# Nanobody mutations against a Bifidobacterium simiarum toxin

The target is a toxin from Bifidobacterium simiarum, or possibly one domain of it.

Target sequence: MNDHFIWFDSKFPWQVYLRIREDDVPAKILRSAYKHQLTTTDIIHAWRTSIGPIAVDDSREDAVYIFLGPKPHAMSWIELGVIFRNDIPIIAHAMKARPKYLRKAGLL

Starting nanobody binder, numbered sequentially along the chain: QVQLQESGGGLVQAGGSLKLSCTASGLSLGPFRMGWFRQIARKKREFVASISRSGSTTNYLDSVKGRFIISRDDAKNTLYLQMNSLKPEDTAVYYCAAVSPARRRVTESNVAYWGQGTQVTVSS

Here is the predicted structure of the unmutated complex.
């Protein structure tokens, strides 16, 4: 079965990566999540193996929940910023995890 | 650190009621699917009840359906379990569980954070 990408918004297109693991909650990935040069594979792996949420940034209209997931084949962590709408996780941000969140999770 | 703390356990006569609470600190419960598990003696923890993020979907162990009511109050960062018509077989340590929002099922292996547990003892 091939994975599919679905674009939901012409201004800020969504990518839905549907994996064939029954227990995984699929997430929509905003274009903004690619700003720090992480691949779709990295982001999805980090989501599937994430811990958290370990923090929330509610300074904006939508609360952004911070998850941490390992980068595949690396000794580093990916920070995911996730918004929930209608029980659907939306990954709006993905980058090398900032030390403040690593400390909060007890990883530093 | 995220911590879940249960309260409201105790000794009650069969047919009685108890209301368990689970209050979170260190993070909001809002994004979590929440559940209650219980452990009878030295057996594996068993699923009791679960509630979705929004509160709109609940699930129950067959033996507690109609007697137990799970609810959540995200403004108070608290999960509840109202236990009515208690039976001696409900005697157990009850655990609050926050299930990772990255997982679909409310199972032991998907729990991100556990509470410390509260003893419920139902005498005949």
């Amino acid at each position: 079965m091939n994975d599919h990408f679905i674009w939901f918004d012409s201004k800020f297109p969504w990518q839905v990566y549907l994996r064939i693991r029954e227990d995984d909650v699929p997430a929509k990935i905003l274009r903004s999540a690619y700003k720090h040069q992480l691949t779709t594979t990295d982001i999805i792996h980090a989501w599937r193996t994430s811990i958290g949420p370990i923090a929330v940034d509610d300074s904006r209209e939508d609360a952004v929940y911070i998850f941490l997931g390992p980068k595949p084949h690396a000794m580093s962590w990916i920070e995911l910023g996730v918004i929930f709408r209608n029980d659907i996780p939306i990954i709006a941000h993905a980058m090398k995890a900032r030390p403040k969140y690593l400390r909060k999770a007890g990883l530093l | 650190q995220v911590q879940l703390q249960e309260s409201g356990g105790g000794l009650v006569q069969a047919g009685g009621s108890l209301k368990l609470s689970c209050t979170a600190s260190g993070l909001s419960l809002g994004p979590f699917r929440m559940g209650w598990f219980r452990q009878i003696a030295r057996k594996k923890r068993e699923f009791v009840a679960s509630i979705s993020r929004s509160g709109s979907t609940t699930n129950y162990l067959d033996s507690v359906k109609g007697r137990f009511i799970i609810s959540r109050d995200d403004a108070k960062n608290t999960l509840y379990l109202q236990m009515n018509s208690l039976k001696p077989e409900d005697t157990a340590v009850y655990y609050c569980a926050a299930v990772s929002p990255a997982r679909r099922r409310v199972t032991e292996s998907n729990v991100a954070y556990w509470g410390q547990g509260t003893q419920v003892t139902v005498s005949s």

All structures and binding effects here, however plausible, are computed predictions rather than measurements.

1. Q: Does the binder's Pro31 to Tyr variant retain less predicted affinity than the incumbent, the best design so far? A: Yes, it retains less. In CDR1, Pro31 packs against target Pro53, Tyr65 and Phe84, whereas the candidate has no reliable docked position. An aromatic ring may be too bulky here.

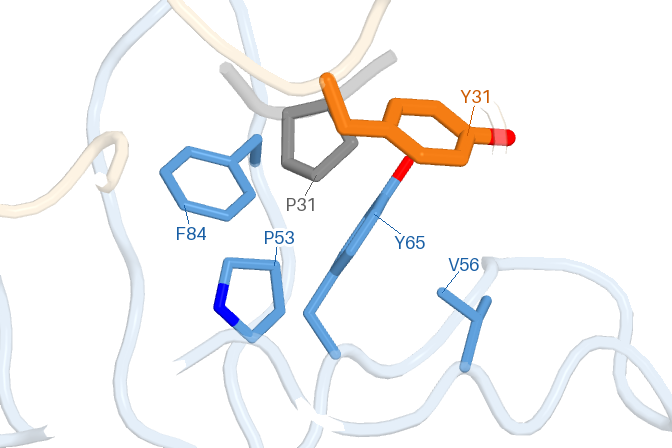
Pro31 to Tyr beside target Pro53, Tyr65 and Phe84, with the old side chain gray, the new one orange and target residues blue. These views use one predicted model apiece and draw its polar contacts as dashes; the text goes by what most predictions agree on, which may be fewer bonds.

2. Q: Could Arg53 to Ser, Ser100 to Leu and Arg104 to Tyr together tighten the binder's predicted hold? A: No, the hold is looser. Arg53 (CDR2) touches target Phe84 and forms a salt bridge with Asp87. In CDR3, Ser100 has no steady partner, while Arg104 hydrogen-bonds along the target's Glu22–Asp24 loop. The candidate's placement is uncertain, and no single mutation can be blamed.

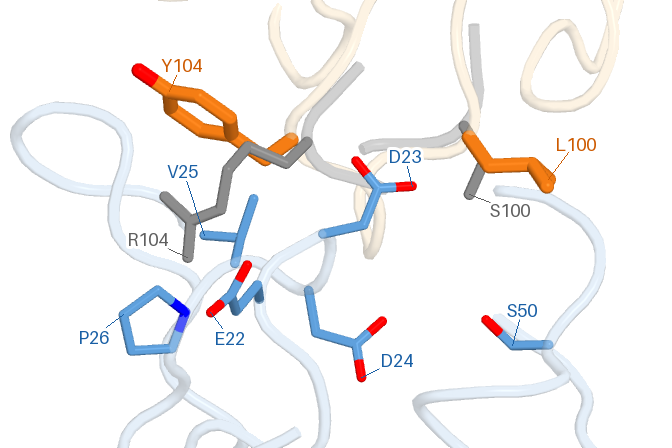
Arg104 to Tyr and Ser100 to Leu, with target Glu22, Asp23, Asp24 and Ser50.

3. Q: What would you expect binder Leu27 to Phe, Ser54 to Ala and Arg103 to Thr to do to binding? A: Probably weaken it greatly. Leu27 (CDR1) lies against target Pro53, Ile54 and Ala55, and Ser54 (CDR2) grazes target Asp87. Arg103 (CDR3) pairs with target Asp24 and bonds to the Arg48 backbone. The candidate docks unconvincingly, and the three effects cannot be separated.

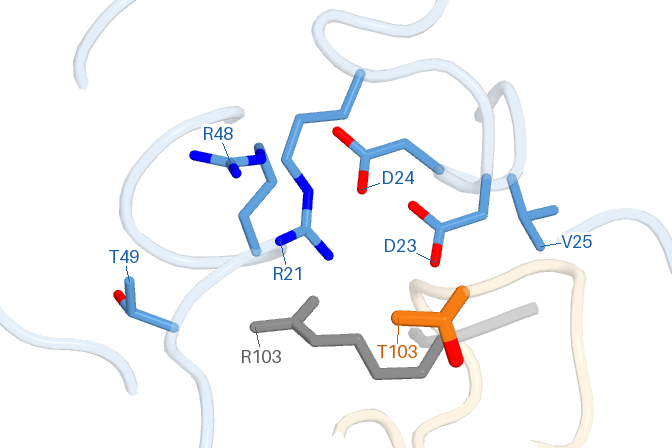
Arg103 to Thr, with target Asp24 and Arg48.

4. Q: True or false: binder Arg103 to Leu would boost predicted affinity. A: False; it stays about level. Leucine gives up both polar links and only brushes target Asp23, Asp24 and Val25. Binder Pro31 gains target Phe67, and binder Pro101 trades target Pro53 for Trp47. The salt bridge seems dispensable, though this repacking may compensate.

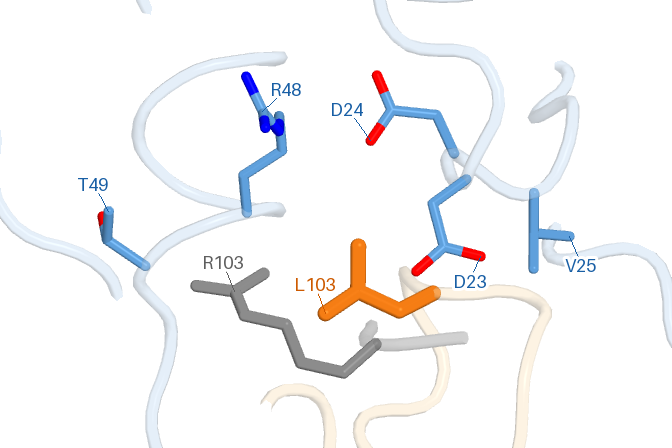
Arg103 to Leu, with target Asp23, Asp24, Val25 and Arg48.

5. Q: Does binder Arg53 to Leu reduce predicted affinity? A: No, it leaves it much as is, and the incumbent stays. Leucine keeps the contact with target Phe84 but loses the Asp87 salt bridge, and binder Pro101 leaves target Pro53. Binder Ser54 now hydrogen-bonds to target Asp87, perhaps replacing the charge pair.

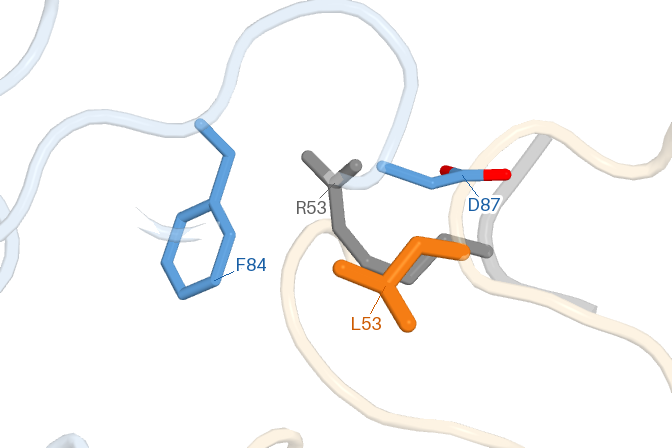
Arg53 to Leu, with target Phe84 and Asp87.

6. Q: Does the binder's Pro31 to Phe variant retain less predicted affinity than the incumbent? A: Yes, far less. Proline's fit against target Pro53, Tyr65 and Phe84 gives way to an unresolved binding mode. Phenylalanine lacks tyrosine's hydroxyl, so ring size is the likelier problem for both.

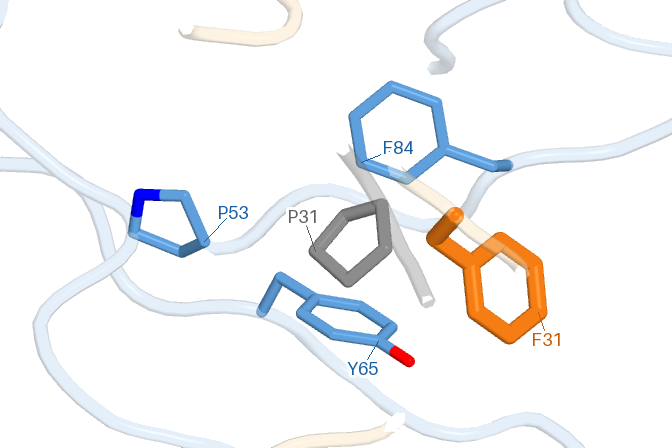
Pro31 to Phe, with target Pro53, Tyr65 and Phe84.

7. Q: Could Asn110 to His give the binder a tighter predicted hold? A: No, a much looser one. Asn110 in CDR3 hydrogen-bonds to target Asp23, and the candidate finds no dependable placement. Histidine can also donate a hydrogen bond, but its ring may not match the amide's geometry.

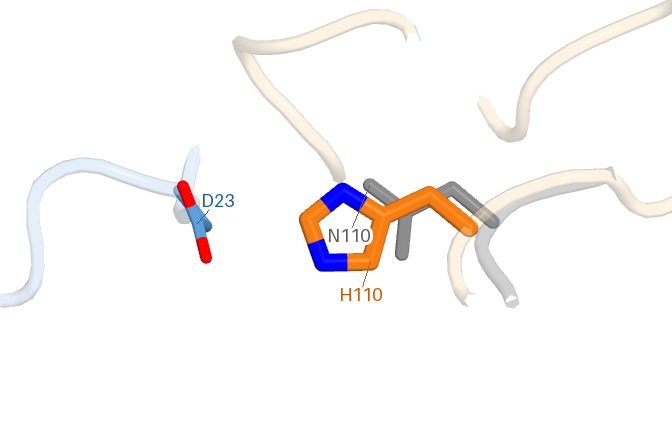
Asn110 to His, with target Asp23.

8. Q: What would you expect binder Pro101 to Met to do to binding, if anything? A: Probably weaken it. Pro101 in CDR3 nestles against target Pro53, Phe67 and Phe84, while the candidate cannot be placed with confidence. Methionine is also nonpolar, so proline's compact shape or its restraint on the loop may be what counts.

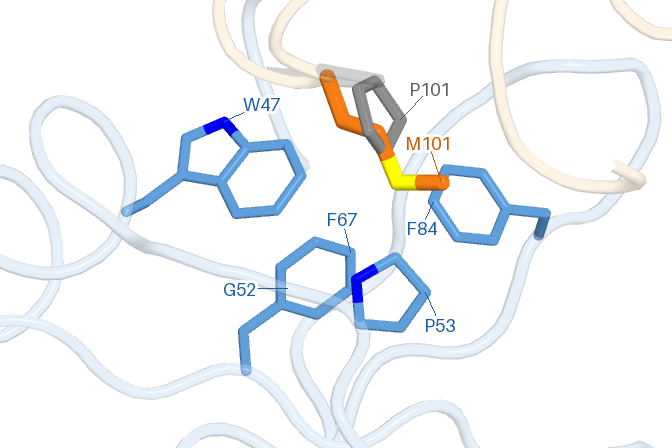
Pro101 to Met, with target Pro53, Phe67 and Phe84.

9. Q: True or false: binder Asn110 to Leu would boost predicted affinity. A: False; it goes down, and the docking is uncertain. Leucine is near asparagine in size but cannot make its hydrogen bond to target Asp23. With the histidine result, this suggests that both shape and polarity matter.

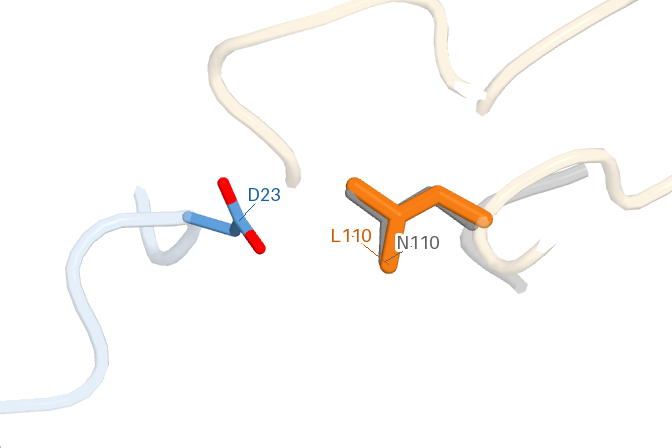
Asn110 to Leu, with target Asp23.

10. Q: Does binder Ser100 to Asn reduce predicted affinity? A: No, it raises it greatly, and this candidate becomes the incumbent. Serine has no steady contact, whereas the longer asparagine hydrogen-bonds to the backbone of target Ser50, plausibly anchoring CDR3. Binder Leu27 also gains target Val56. The gain comes despite binder Arg103 losing its salt bridge to target Asp24.

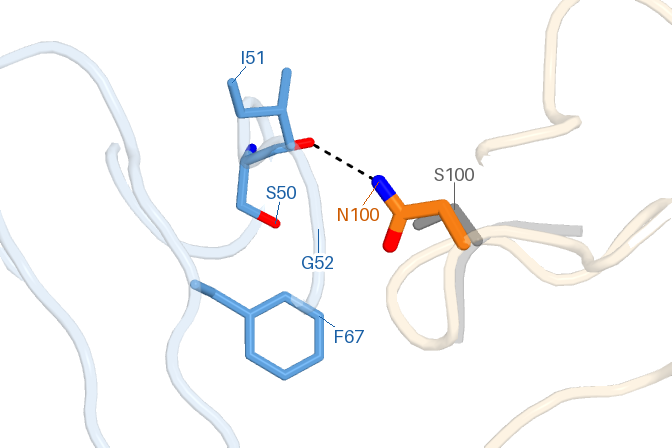
Ser100 to Asn, with target Ser50, Ile51, Gly52 and Phe67.

11. Q: Does the binder's Pro31 to Val variant retain less predicted affinity than the incumbent? A: No, it holds more, and valine is carried forward alongside Asn100. In the incumbent, Pro31 touches target Tyr65 and Phe84; valine keeps both and adds Pro53. A small branched side chain appears to fill space that aromatic rings overcrowd.

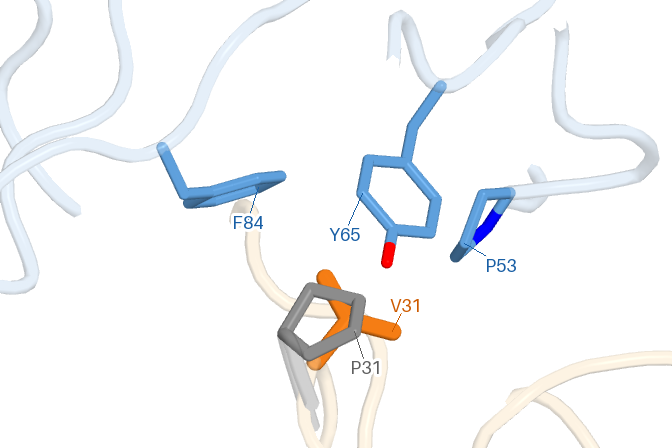
Pro31 to Val, with target Pro53, Tyr65 and Phe84.

12. Q: Could Phe32 to Ala, Arg53 to Val and Tyr113 to His together tighten the binder's predicted hold? A: No, it is far looser, with no trustworthy docking. In the incumbent, Phe32 (CDR1) rests on target Pro53, and Tyr113 (CDR3) hydrogen-bonds to that proline's backbone. Binder Arg53 engages target Phe84 and Asp87. Shrinking two side chains around target Pro53 may be costly, but no mutation is isolated.

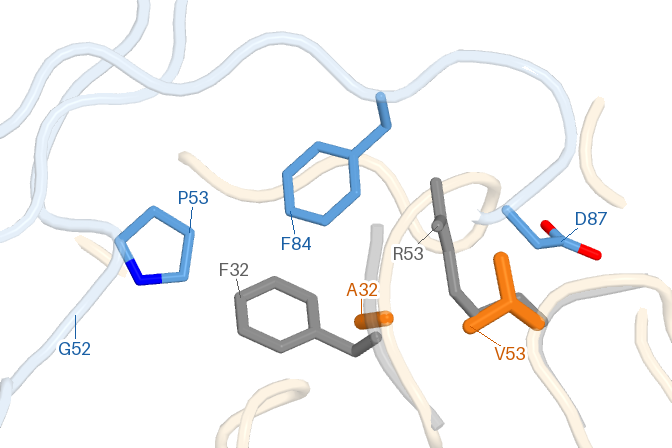
Arg53 to Val and Phe32 to Ala, overlaid on the earlier design's pose, with target Pro53, Phe84 and Asp87.

13. Q: What would you expect binder Leu27 to Met, Leu29 to Ile and Arg53 to Ser to do to binding? A: Probably strengthen it, and all three join the incumbent. Met27 touches target Pro53, Ala55 and Tyr65, just as leucine does in the previous incumbent. Neither residue at binder position 29 (CDR1) makes steady contact. Ser53 replaces arginine's contact with target Phe84 and salt bridge to Asp87 with a hydrogen bond to Asp87. These contacts neither explain the gain nor single out a mutation.

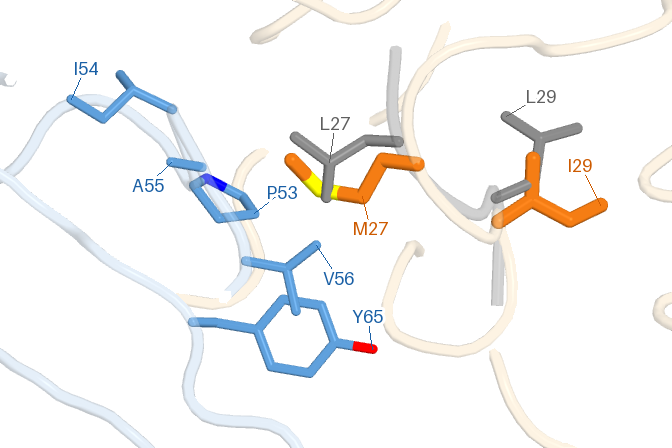
Leu27 to Met and Leu29 to Ile, with target Pro53, Ala55 and Tyr65.

14. Q: True or false: binder Val31 to Ile, Phe32 to Ile and Arg103 to Ile would boost predicted affinity. A: False; it falls sharply, and no clear binding mode emerges. In the incumbent, Val31 meets target Tyr65 and Phe84, Phe32 meets target Pro53, and Arg103 bonds to the target Arg48 backbone. Leucine's earlier tolerance at 103 casts suspicion on the CDR1 pair, but isoleucine branches differently and the cause stays open.

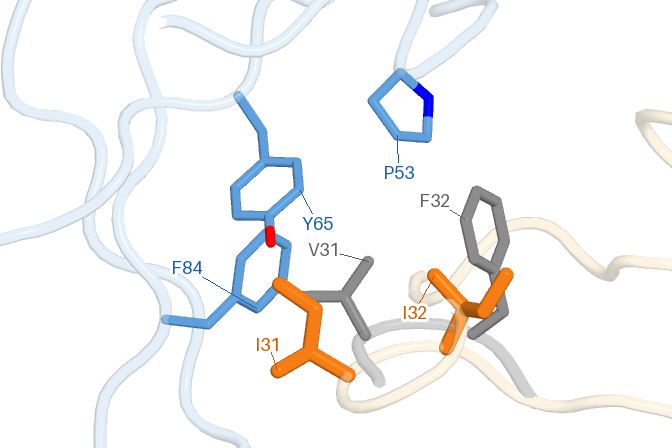
Val31 to Ile and Phe32 to Ile, overlaid on the earlier design's pose, with target Pro53, Tyr65 and Phe84.

15. Q: Does binder Tyr113 to Leu reduce predicted affinity? A: Yes, it reduces it greatly. Leucine cannot hydrogen-bond to the target Pro53 backbone and only skims Gly52 and Pro53. Binder Met27 loses target Ala55 and Tyr65, and binder Pro101 loses target Pro53, although binder Val2 gains target Pro53, Ile54 and Ala55. Tyrosine probably helps hold the surrounding packing in place.

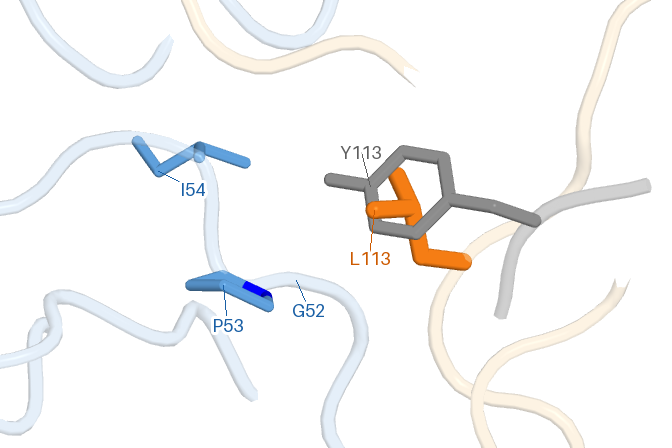
Tyr113 to Leu, with target Gly52, Pro53 and Ile54.

16. Q: Does the binder's Met27 to Asn variant retain less predicted affinity than the incumbent? A: Yes, it retains less. Methionine spans target Pro53, Ala55 and Tyr65, while asparagine touches only Val56. A shorter, polar side chain seems poorly suited to this largely nonpolar surface.

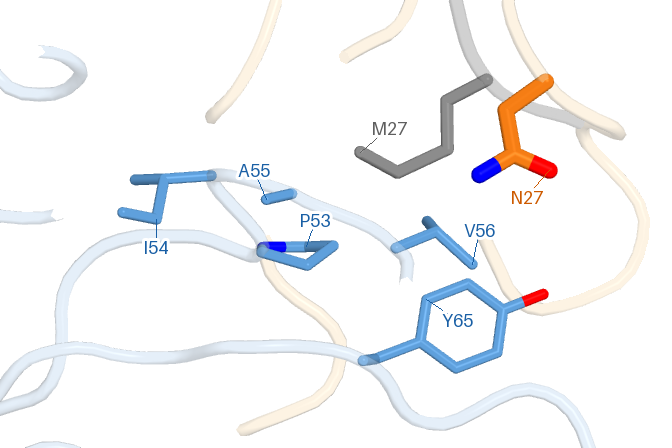
Met27 to Asn, with target Pro53, Ala55, Val56 and Tyr65.

The best design overall is candidate 13, which carries Leu27 to Met, Leu29 to Ile, Pro31 to Val, Arg53 to Ser and Ser100 to Asn. It is predicted to bind far better than the start, with a confidently modelled interface.

Final sequence: QVQLQESGGGLVQAGGSLKLSCTASGMSIGVFRMGWFRQIARKKREFVASISSSGSTTNYLDSVKGRFIISRDDAKNTLYLQMNSLKPEDTAVYYCAAVNPARRRVTESNVAYWGQGTQVTVSS

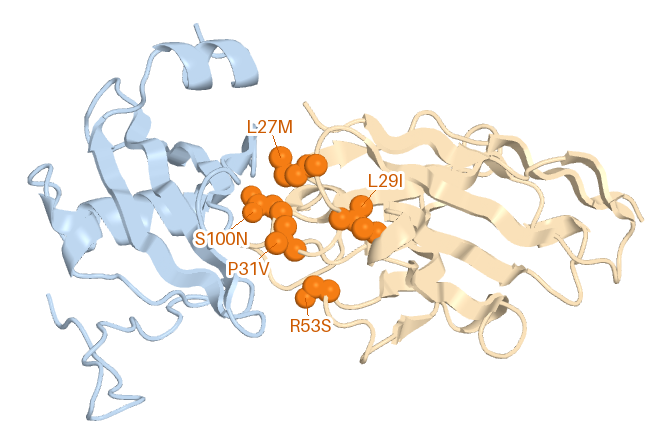
The whole final complex, with the target pale blue, the binder pale orange and side chains that differ from the start as orange spheres.

Against the target's nonpolar patch of Pro53, Ala55, Tyr65, Phe67 and Phe84, the predictions favor closely fitted hydrophobic side chains. On the binder, that means Met or Leu at 27, a compact Val at 31 and Pro at 101. Phe32 also packs there, though it is never tested alone.

The predictions also favor well-placed hydrogen bonds: binder Asn100 to the target Ser50 backbone, Tyr113 to the target Pro53 backbone, and Asn110 to target Asp23. Binder Ala102, Arg104 and Arg105 grip the target's Glu22–Val25 loop, largely through backbone bonds, although Arg104 lies near the like-charged target Arg19. Salt bridges from binder positions 53 and 103 appear optional. The changes the predictions disfavor in the binder are aromatic rings at 31, Asn at 27, Met at 101, His or Leu at 110, and Leu at 113.